A methionine on one of the target's helices lay at the heart of the site, which extended to an arginine on a neighbouring helix and to a strand ending in two aspartates. The target was a STAS/SEC14 domain-containing protein from a Cytophagales bacterium, and the binder was a nanobody. Nothing was measured: all structures and effects on binding were computed.

Target sequence: MVQTSEVLFENRSITLAWDHKGQFLHVEWKGFANNEGYREILLKQIELTREKRARRILYDLRNMGVVSRDNQAYTNEEYFPAVSRAGNKVAAIVVPENVFGEMSVSAIMGARNEALFQAQIFDDPGPAKAWLEKT

Starting nanobody: QVQLQESGGGLEQPGGSLRLSCATSGVTSNIRVIGWYRQAPGKQRELVATFTVKGSTFYADFVEGRFTISRDNAKNTVYLQMNGLRPEDTAVYYCHALTRRREIHIIDEYWGQGTQVTVSS

Here is the predicted structure of the unmutated complex.
Amino acid sequence: MVQTSEVLFENRSITLAWDHKGQFLHVEWKGFANNEGYREILLKQIELTREKRARRILYDLRNMGVVSRDNQAYTNEEYFPAVSRAGNKVAAIVVPENVFGEMSVSAIMGARNEALFQAQIFDDPGPAKAWLEKT
Amino acid sequence: QVQLQESGGGLEQPGGSLRLSCATSGVTSNIRVIGWYRQAPGKQRELVATFTVKGSTFYADFVEGRFTISRDNAKNTVYLQMNGLRPEDTAVYYCHALTRRREIHIIDEYWGQGTQVTVSS
């Protein structure tokens, strides 16, 4: 029996899963996390990226809310370098549906160090998965 | 599909003003988010201001009310009015847009070539 997805971690804010078919870490935001919770989730993502040697990450951010300015900076300055060192080379990003989430993600992506990983932005997880599987 | 062309940069004195323009062309109805970033030599690119087509704006903290983003839809142009300029505002300013192609669910990212702003000390 082949499972397409294996849940590795889950709380009210996030589901982190390993997709066996596509060989990617699947990050699915489900709701709000306070500033400490956001950083705890990012640290868990680094750990799982290392454990699975996850070259590919799908960020399904459709239900993600606002990210504080401090956490936007943390994402760019601490998280992206660390997850890149852990093995991540490629990311697909599915943007938030609400305006505050969308603006937060736009700011994060606009300020990113593009040398750390290849990225493509989508508004739907289906095409994002397909792109990841080919990249 | 979208082209961005910045203009309006230049040399200014502290306390002075500049208005940056970002002319947009192509399939501009697909633009979801448009705004300004800046990059000083040896520093990371950082957000200055963004604007959504729904009317929401977002300014970086360092703007401190000195800059205003606006647009003229008839001219397909987005502006950054920069007042109270300081030497630390010296940077290349880039126009940045995200567009959505709904049929294929791709969001494309576009950058202009940049316009230099220099504020003398």

Numbering is sequential along each chain, without an antibody scheme. All changes were to the nanobody, and three-letter names denote target residues unless assigned to the binder.

## Variant 1

Changing serine 56 to arginine, histidine 96 to aspartate, histidine 105 to tyrosine and isoleucine 107 to tryptophan was predicted to weaken binding greatly. No reliable complex emerged. In CDR3, the histidine at 105 had hydrogen-bonded to Asp123, and the isoleucine had packed against Val95, Ile121 and Phe122. Larger rings may have fitted poorly there.

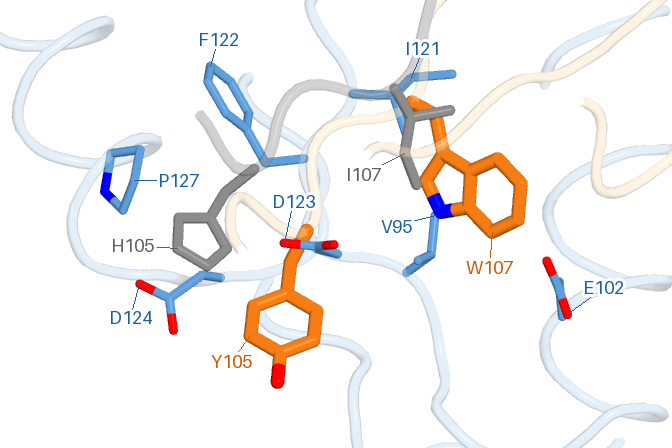
Histidine 105 to tyrosine and isoleucine 107 to tryptophan, overlaid on the starting pose near Val95, Ile121, Phe122 and Asp123, with old side chains gray, new ones orange and target residues blue. Throughout, dashed lines are the polar contacts of just the one model drawn; the text follows the consensus of the predictions, so the two can differ.

## Variant 2

Swapped into the starting design, arginine 32 to histidine and glutamate 109 to glutamine impaired predicted binding. The salt bridge from position 32 to Glu102 became a hydrogen bond, while that from 109 to Arg112 disappeared. The binder's Arg45 also lost Gly110 and Glu114. Charge pairing therefore seemed useful here.

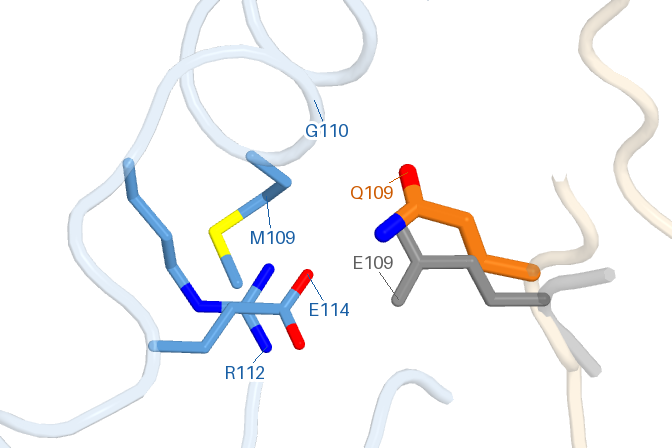
Glutamate 109 to glutamine, beside Arg112 and Glu114.

## Variant 3

With threonine 57 to isoleucine, tyrosine 59 to leucine and isoleucine 107 to glutamine, the modelled grip loosened sharply. The complex could not be placed with confidence. A polar amide was plausibly ill suited to the hydrophobic patch around Val95, although the CDR2 changes may have contributed.

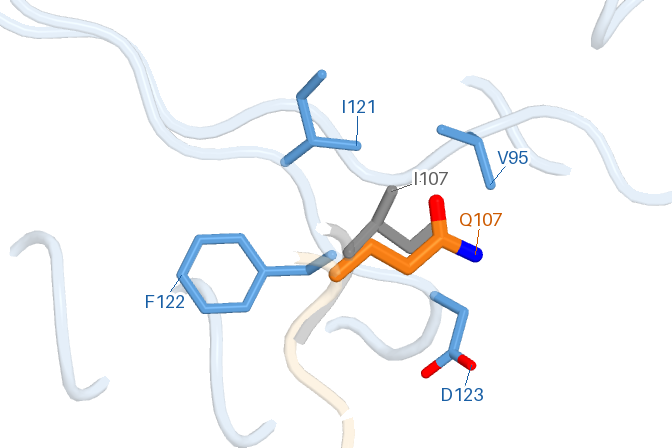
Isoleucine 107 to glutamine, near Val95, Ile121 and Phe122.

## Variant 4

Introducing phenylalanine 58 to aspartate, tyrosine 59 to aspartate and isoleucine 107 to phenylalanine greatly lowered predicted binding. The pose was again uncertain. The ring at 58 had rested against Arg69 and Met103, and its removal could not be separated from the added charges or the extra bulk at 107.

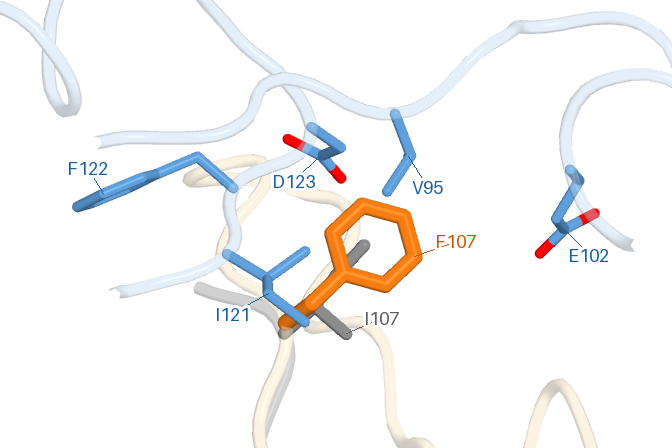
Isoleucine 107 to phenylalanine, overlaid on the starting pose near Val95, Ile121 and Phe122.

## Variant 5

Valine 33 to isoleucine and serine 56 to asparagine increased predicted affinity. Where valine had only grazed the helix, the longer isoleucine packed against Glu102, Met103 and Ser106. The asparagine added a light touch on Phe100. Closer helix contact may explain the gain, and this variant became the working design.

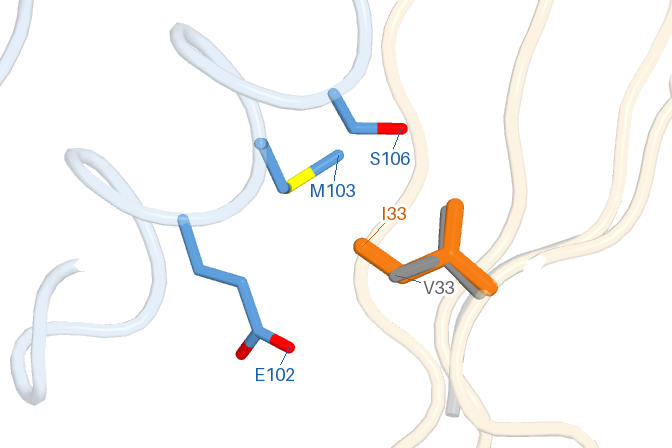
Valine 33 to isoleucine, beside Glu102, Met103 and Ser106.

## Variant 6

Changing lysine 54 to arginine, phenylalanine 58 to asparagine and arginine 100 to phenylalanine was predicted to strengthen binding. At 58, a hydrogen bond to Arg69 replaced packing, a suitable role for an amide, and the binder's Leu47 settled against Ala107. Position 100 gave up its salt bridge to Asp123 but kept packing, while 54 made no lasting contact. All three changes were carried forward.

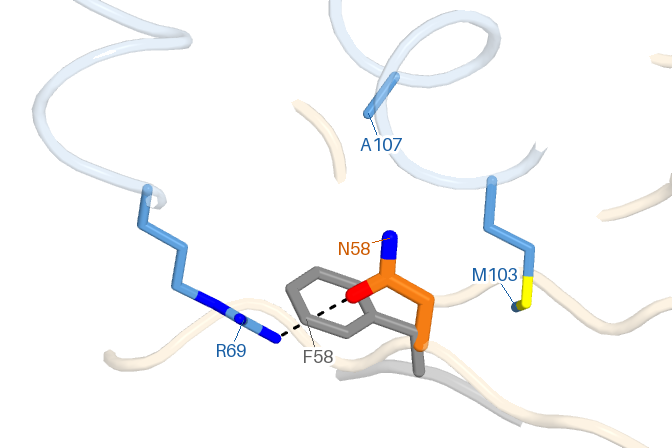
Phenylalanine 58 to asparagine, near Arg69, Met103 and Ala107.

## Variant 7

Swapped into the working design, threonine 52 to asparagine, threonine 99 to valine, isoleucine 104 to threonine and aspartate 108 to tyrosine boosted predicted binding. The contacts offered little explanation, since none of the new side chains did more than brush the target. Elsewhere, the binder's Asn56 shifted from Met103 to Phe100, and its Ile106 gained packing on Gln120. All four changes were kept.

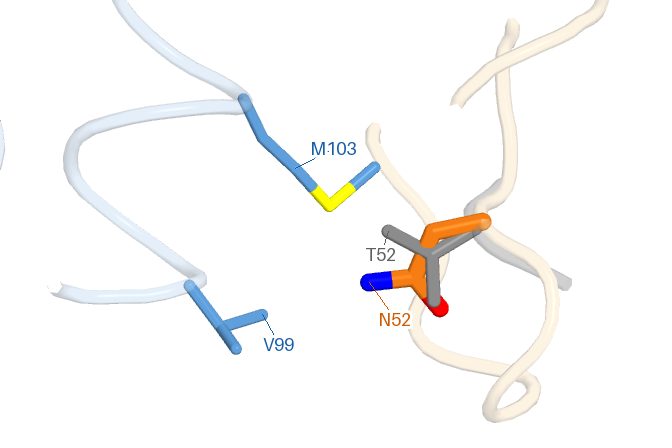
Threonine 52 to asparagine, beside Val99 and Met103.

## Variant 8

With phenylalanine 51 to tyrosine, asparagine 56 to isoleucine, isoleucine 106 to leucine and isoleucine 107 to glutamate, the predicted grip loosened greatly. The leucine preserved packing on Gln120 and Phe122, and position 56 gained contacts. The glutamate, however, lost Val95 and Phe122 and brought its negative charge near Glu102, making it the likeliest cause.

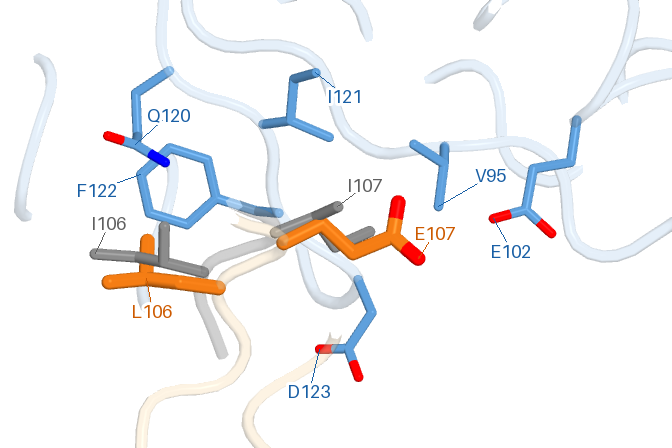
Isoleucine 107 to glutamate and isoleucine 106 to leucine, near Val95, Glu102, Gln120 and Phe122.

## Variant 9

Introducing leucine 98 to tryptophan and histidine 105 to valine sharply lowered predicted binding. No dependable pose was found. Tryptophan may have crowded Ser106, where leucine had packed, and valine could not supply a side-chain hydrogen bond to Asp123.

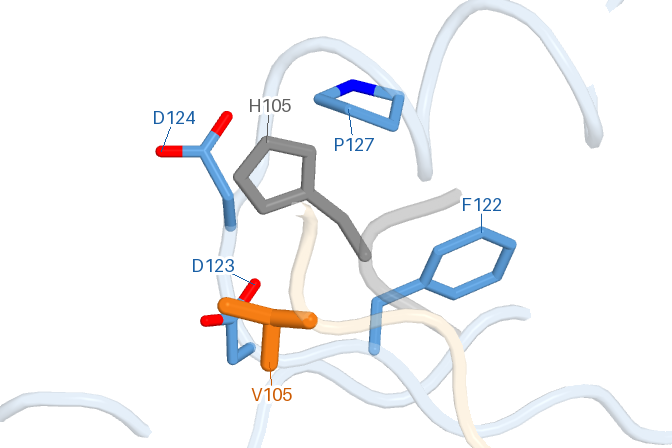
Histidine 105 to valine, overlaid on the working design's pose near Asp123, Asp124 and Pro127.

## Variant 10

Phenylalanine 51 to tyrosine and tyrosine 59 to arginine left predicted affinity essentially unaltered. Position 51 still only skimmed Met103. Position 59 bonded to Arg69 through its backbone, which probably explains why a different side chain was tolerated. Neither change was retained.

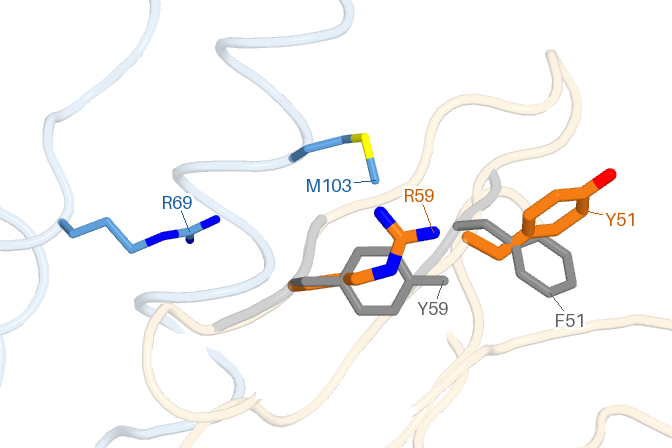
Tyrosine 59 to arginine and phenylalanine 51 to tyrosine, near Arg69 and Met103.

## Variant 11

Changing asparagine 52 to valine, threonine 57 to phenylalanine, isoleucine at 104 in place of threonine, and isoleucine 106 to phenylalanine was predicted to weaken binding. The valine packed against Val99 and Met103, and the ring at 106 reached Trp131. Yet the binder's Ile33 lost Met103 and its Asn56 lost Phe100, suggesting that new packing displaced existing contacts.

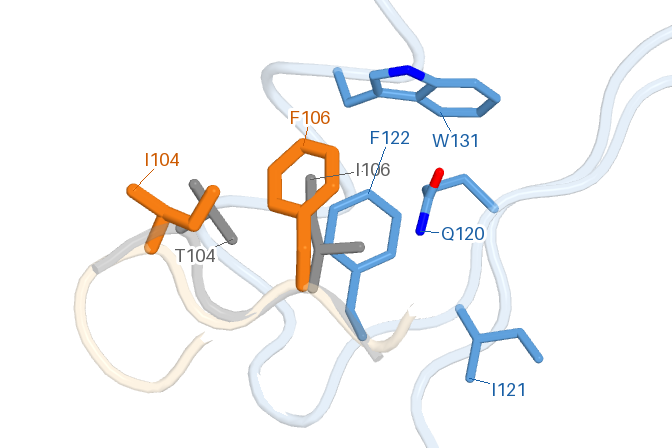
Isoleucine 106 to phenylalanine and threonine 104 to isoleucine, with Gln120, Phe122 and Trp131.

## Variant 12

Swapped into the working design, phenylalanine 51 to isoleucine, asparagine 58 to threonine and leucine 98 to proline severely impaired predicted binding. The model gave no trustworthy complex. Proline may have distorted the base of CDR3 and given up the packing on Ser106, while the shorter threonine may have missed Arg69.

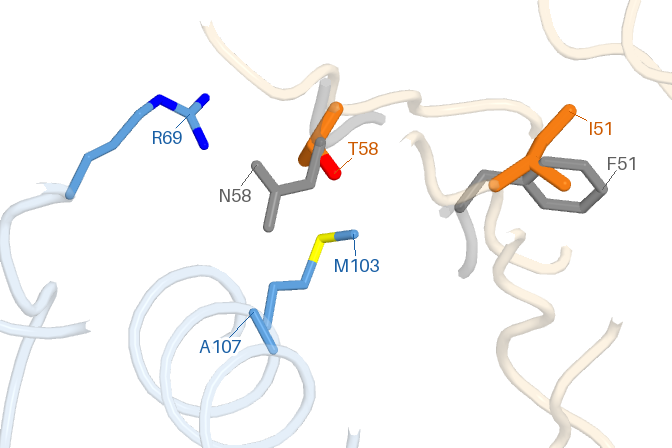
Asparagine 58 to threonine and phenylalanine 51 to isoleucine, overlaid on the working design's pose near Arg69 and Met103.

## Variant 13

With isoleucine 33 to valine, isoleucine 34 to leucine, phenylalanine 100 to leucine and isoleucine 106 to valine, the modelled grip neither tightened nor loosened appreciably. Positions 100 and 106 kept their contacts with smaller hydrophobic side chains. Valine at 33 packed only on Ser106, so the reach of isoleucine appeared dispensable in this setting. The working design stood.

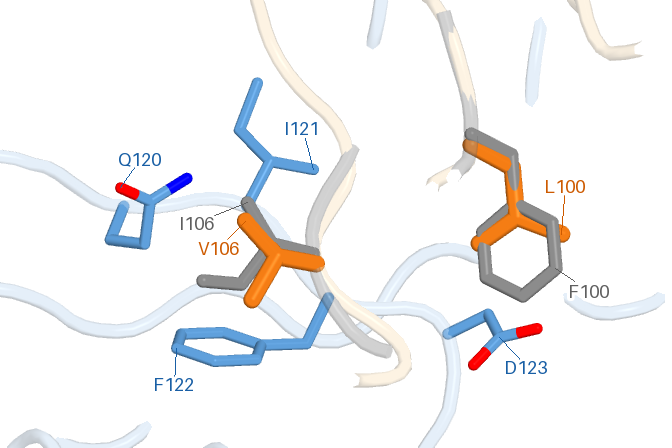
Isoleucine 106 to valine and phenylalanine 100 to leucine, beside Gln120, Phe122 and Asp123.

## Variant 14

Introducing asparagine 56 to isoleucine, asparagine 58 to aspartate and phenylalanine 100 to leucine left predicted binding intact. The isoleucine added packing on Met103. The aspartate formed a salt bridge with Arg69, but the binder's Asp61 lost its own, perhaps an even exchange. These changes were not adopted.

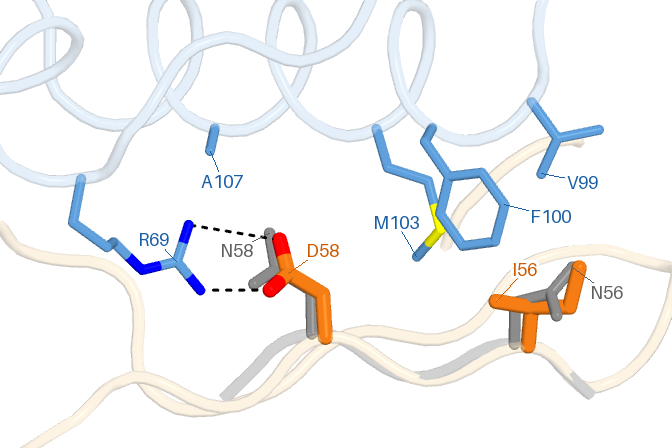
Asparagine 56 to isoleucine and asparagine 58 to aspartate, near Arg69, Phe100 and Met103.

## Variant 15

Asparagine 52 to leucine, threonine 57 to proline, threonine 104 to isoleucine and isoleucine 107 to valine decreased predicted affinity. The valine held Ile121 and Phe122 but no longer packed on Val95. As in variant 11, a hydrophobic residue at 52 gained packing while the binder's Asn56 lost Phe100. Either effect could have contributed.

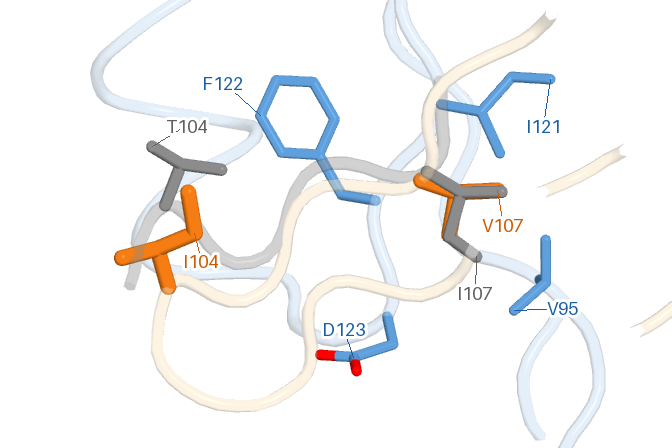
Isoleucine 107 to valine and threonine 104 to isoleucine, with Val95, Ile121 and Phe122.

## Variant 16

Changing isoleucine 33 to valine, asparagine 58 to aspartate, phenylalanine 100 to leucine and arginine 101 to asparagine was predicted to leave binding about as strong. Position 33 lost Glu102 and Met103, possibly offset by the aspartate's salt bridge to Arg69. Position 101 had no stable contact before or after. The working design was retained.

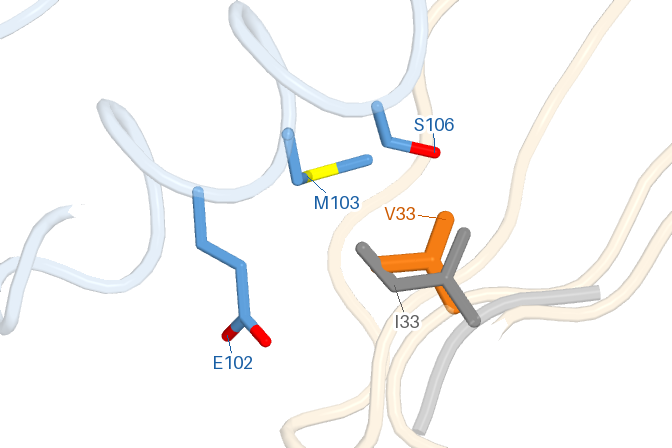
Isoleucine 33 to valine, beside Glu102, Met103 and Ser106.

## What the predictions favored

The best design was variant 7, which included the changes from variants 5 and 6. It had a confidently modelled interface and was predicted to bind far better than the starting nanobody.

Final nanobody: QVQLQESGGGLEQPGGSLRLSCATSGVTSNIRIIGWYRQAPGKQRELVATFNVRGNTNYADFVEGRFTISRDNAKNTVYLQMNGLRPEDTAVYYCHALVFRRETHIIYEYWGQGTQVTVSS

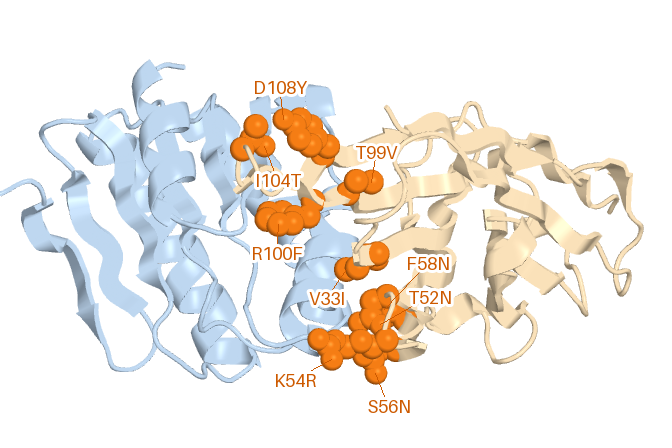
The final complex, with the target pale blue, the binder pale orange and side chains that differ from the start as orange spheres.

The predictions favored a CDR3 lying along the target's strand, with the binder's Ile107 packed against Val95, Ile121 and Phe122, and its His105 hydrogen-bonded to Asp123. Along the helix, they favored leucine at 98 and isoleucine or valine at 33, both against Ser106. The binder's Arg32, Arg45 and Glu109 supplied opposite charges for Glu102, Glu114 and Arg112, while asparagine or aspartate at 58 suited Arg69. Positions 100 and 106 accepted more than one hydrophobic side chain, and 59 accepted arginine.

Because changes always came in groups, the cautions remain inferences. The predictions argued against aromatic, polar, acidic or shorter side chains at 107, against replacing residues 98 or 105, against neutralizing 32 and 109 together, and against combining hydrophobic replacements at 52 and 104.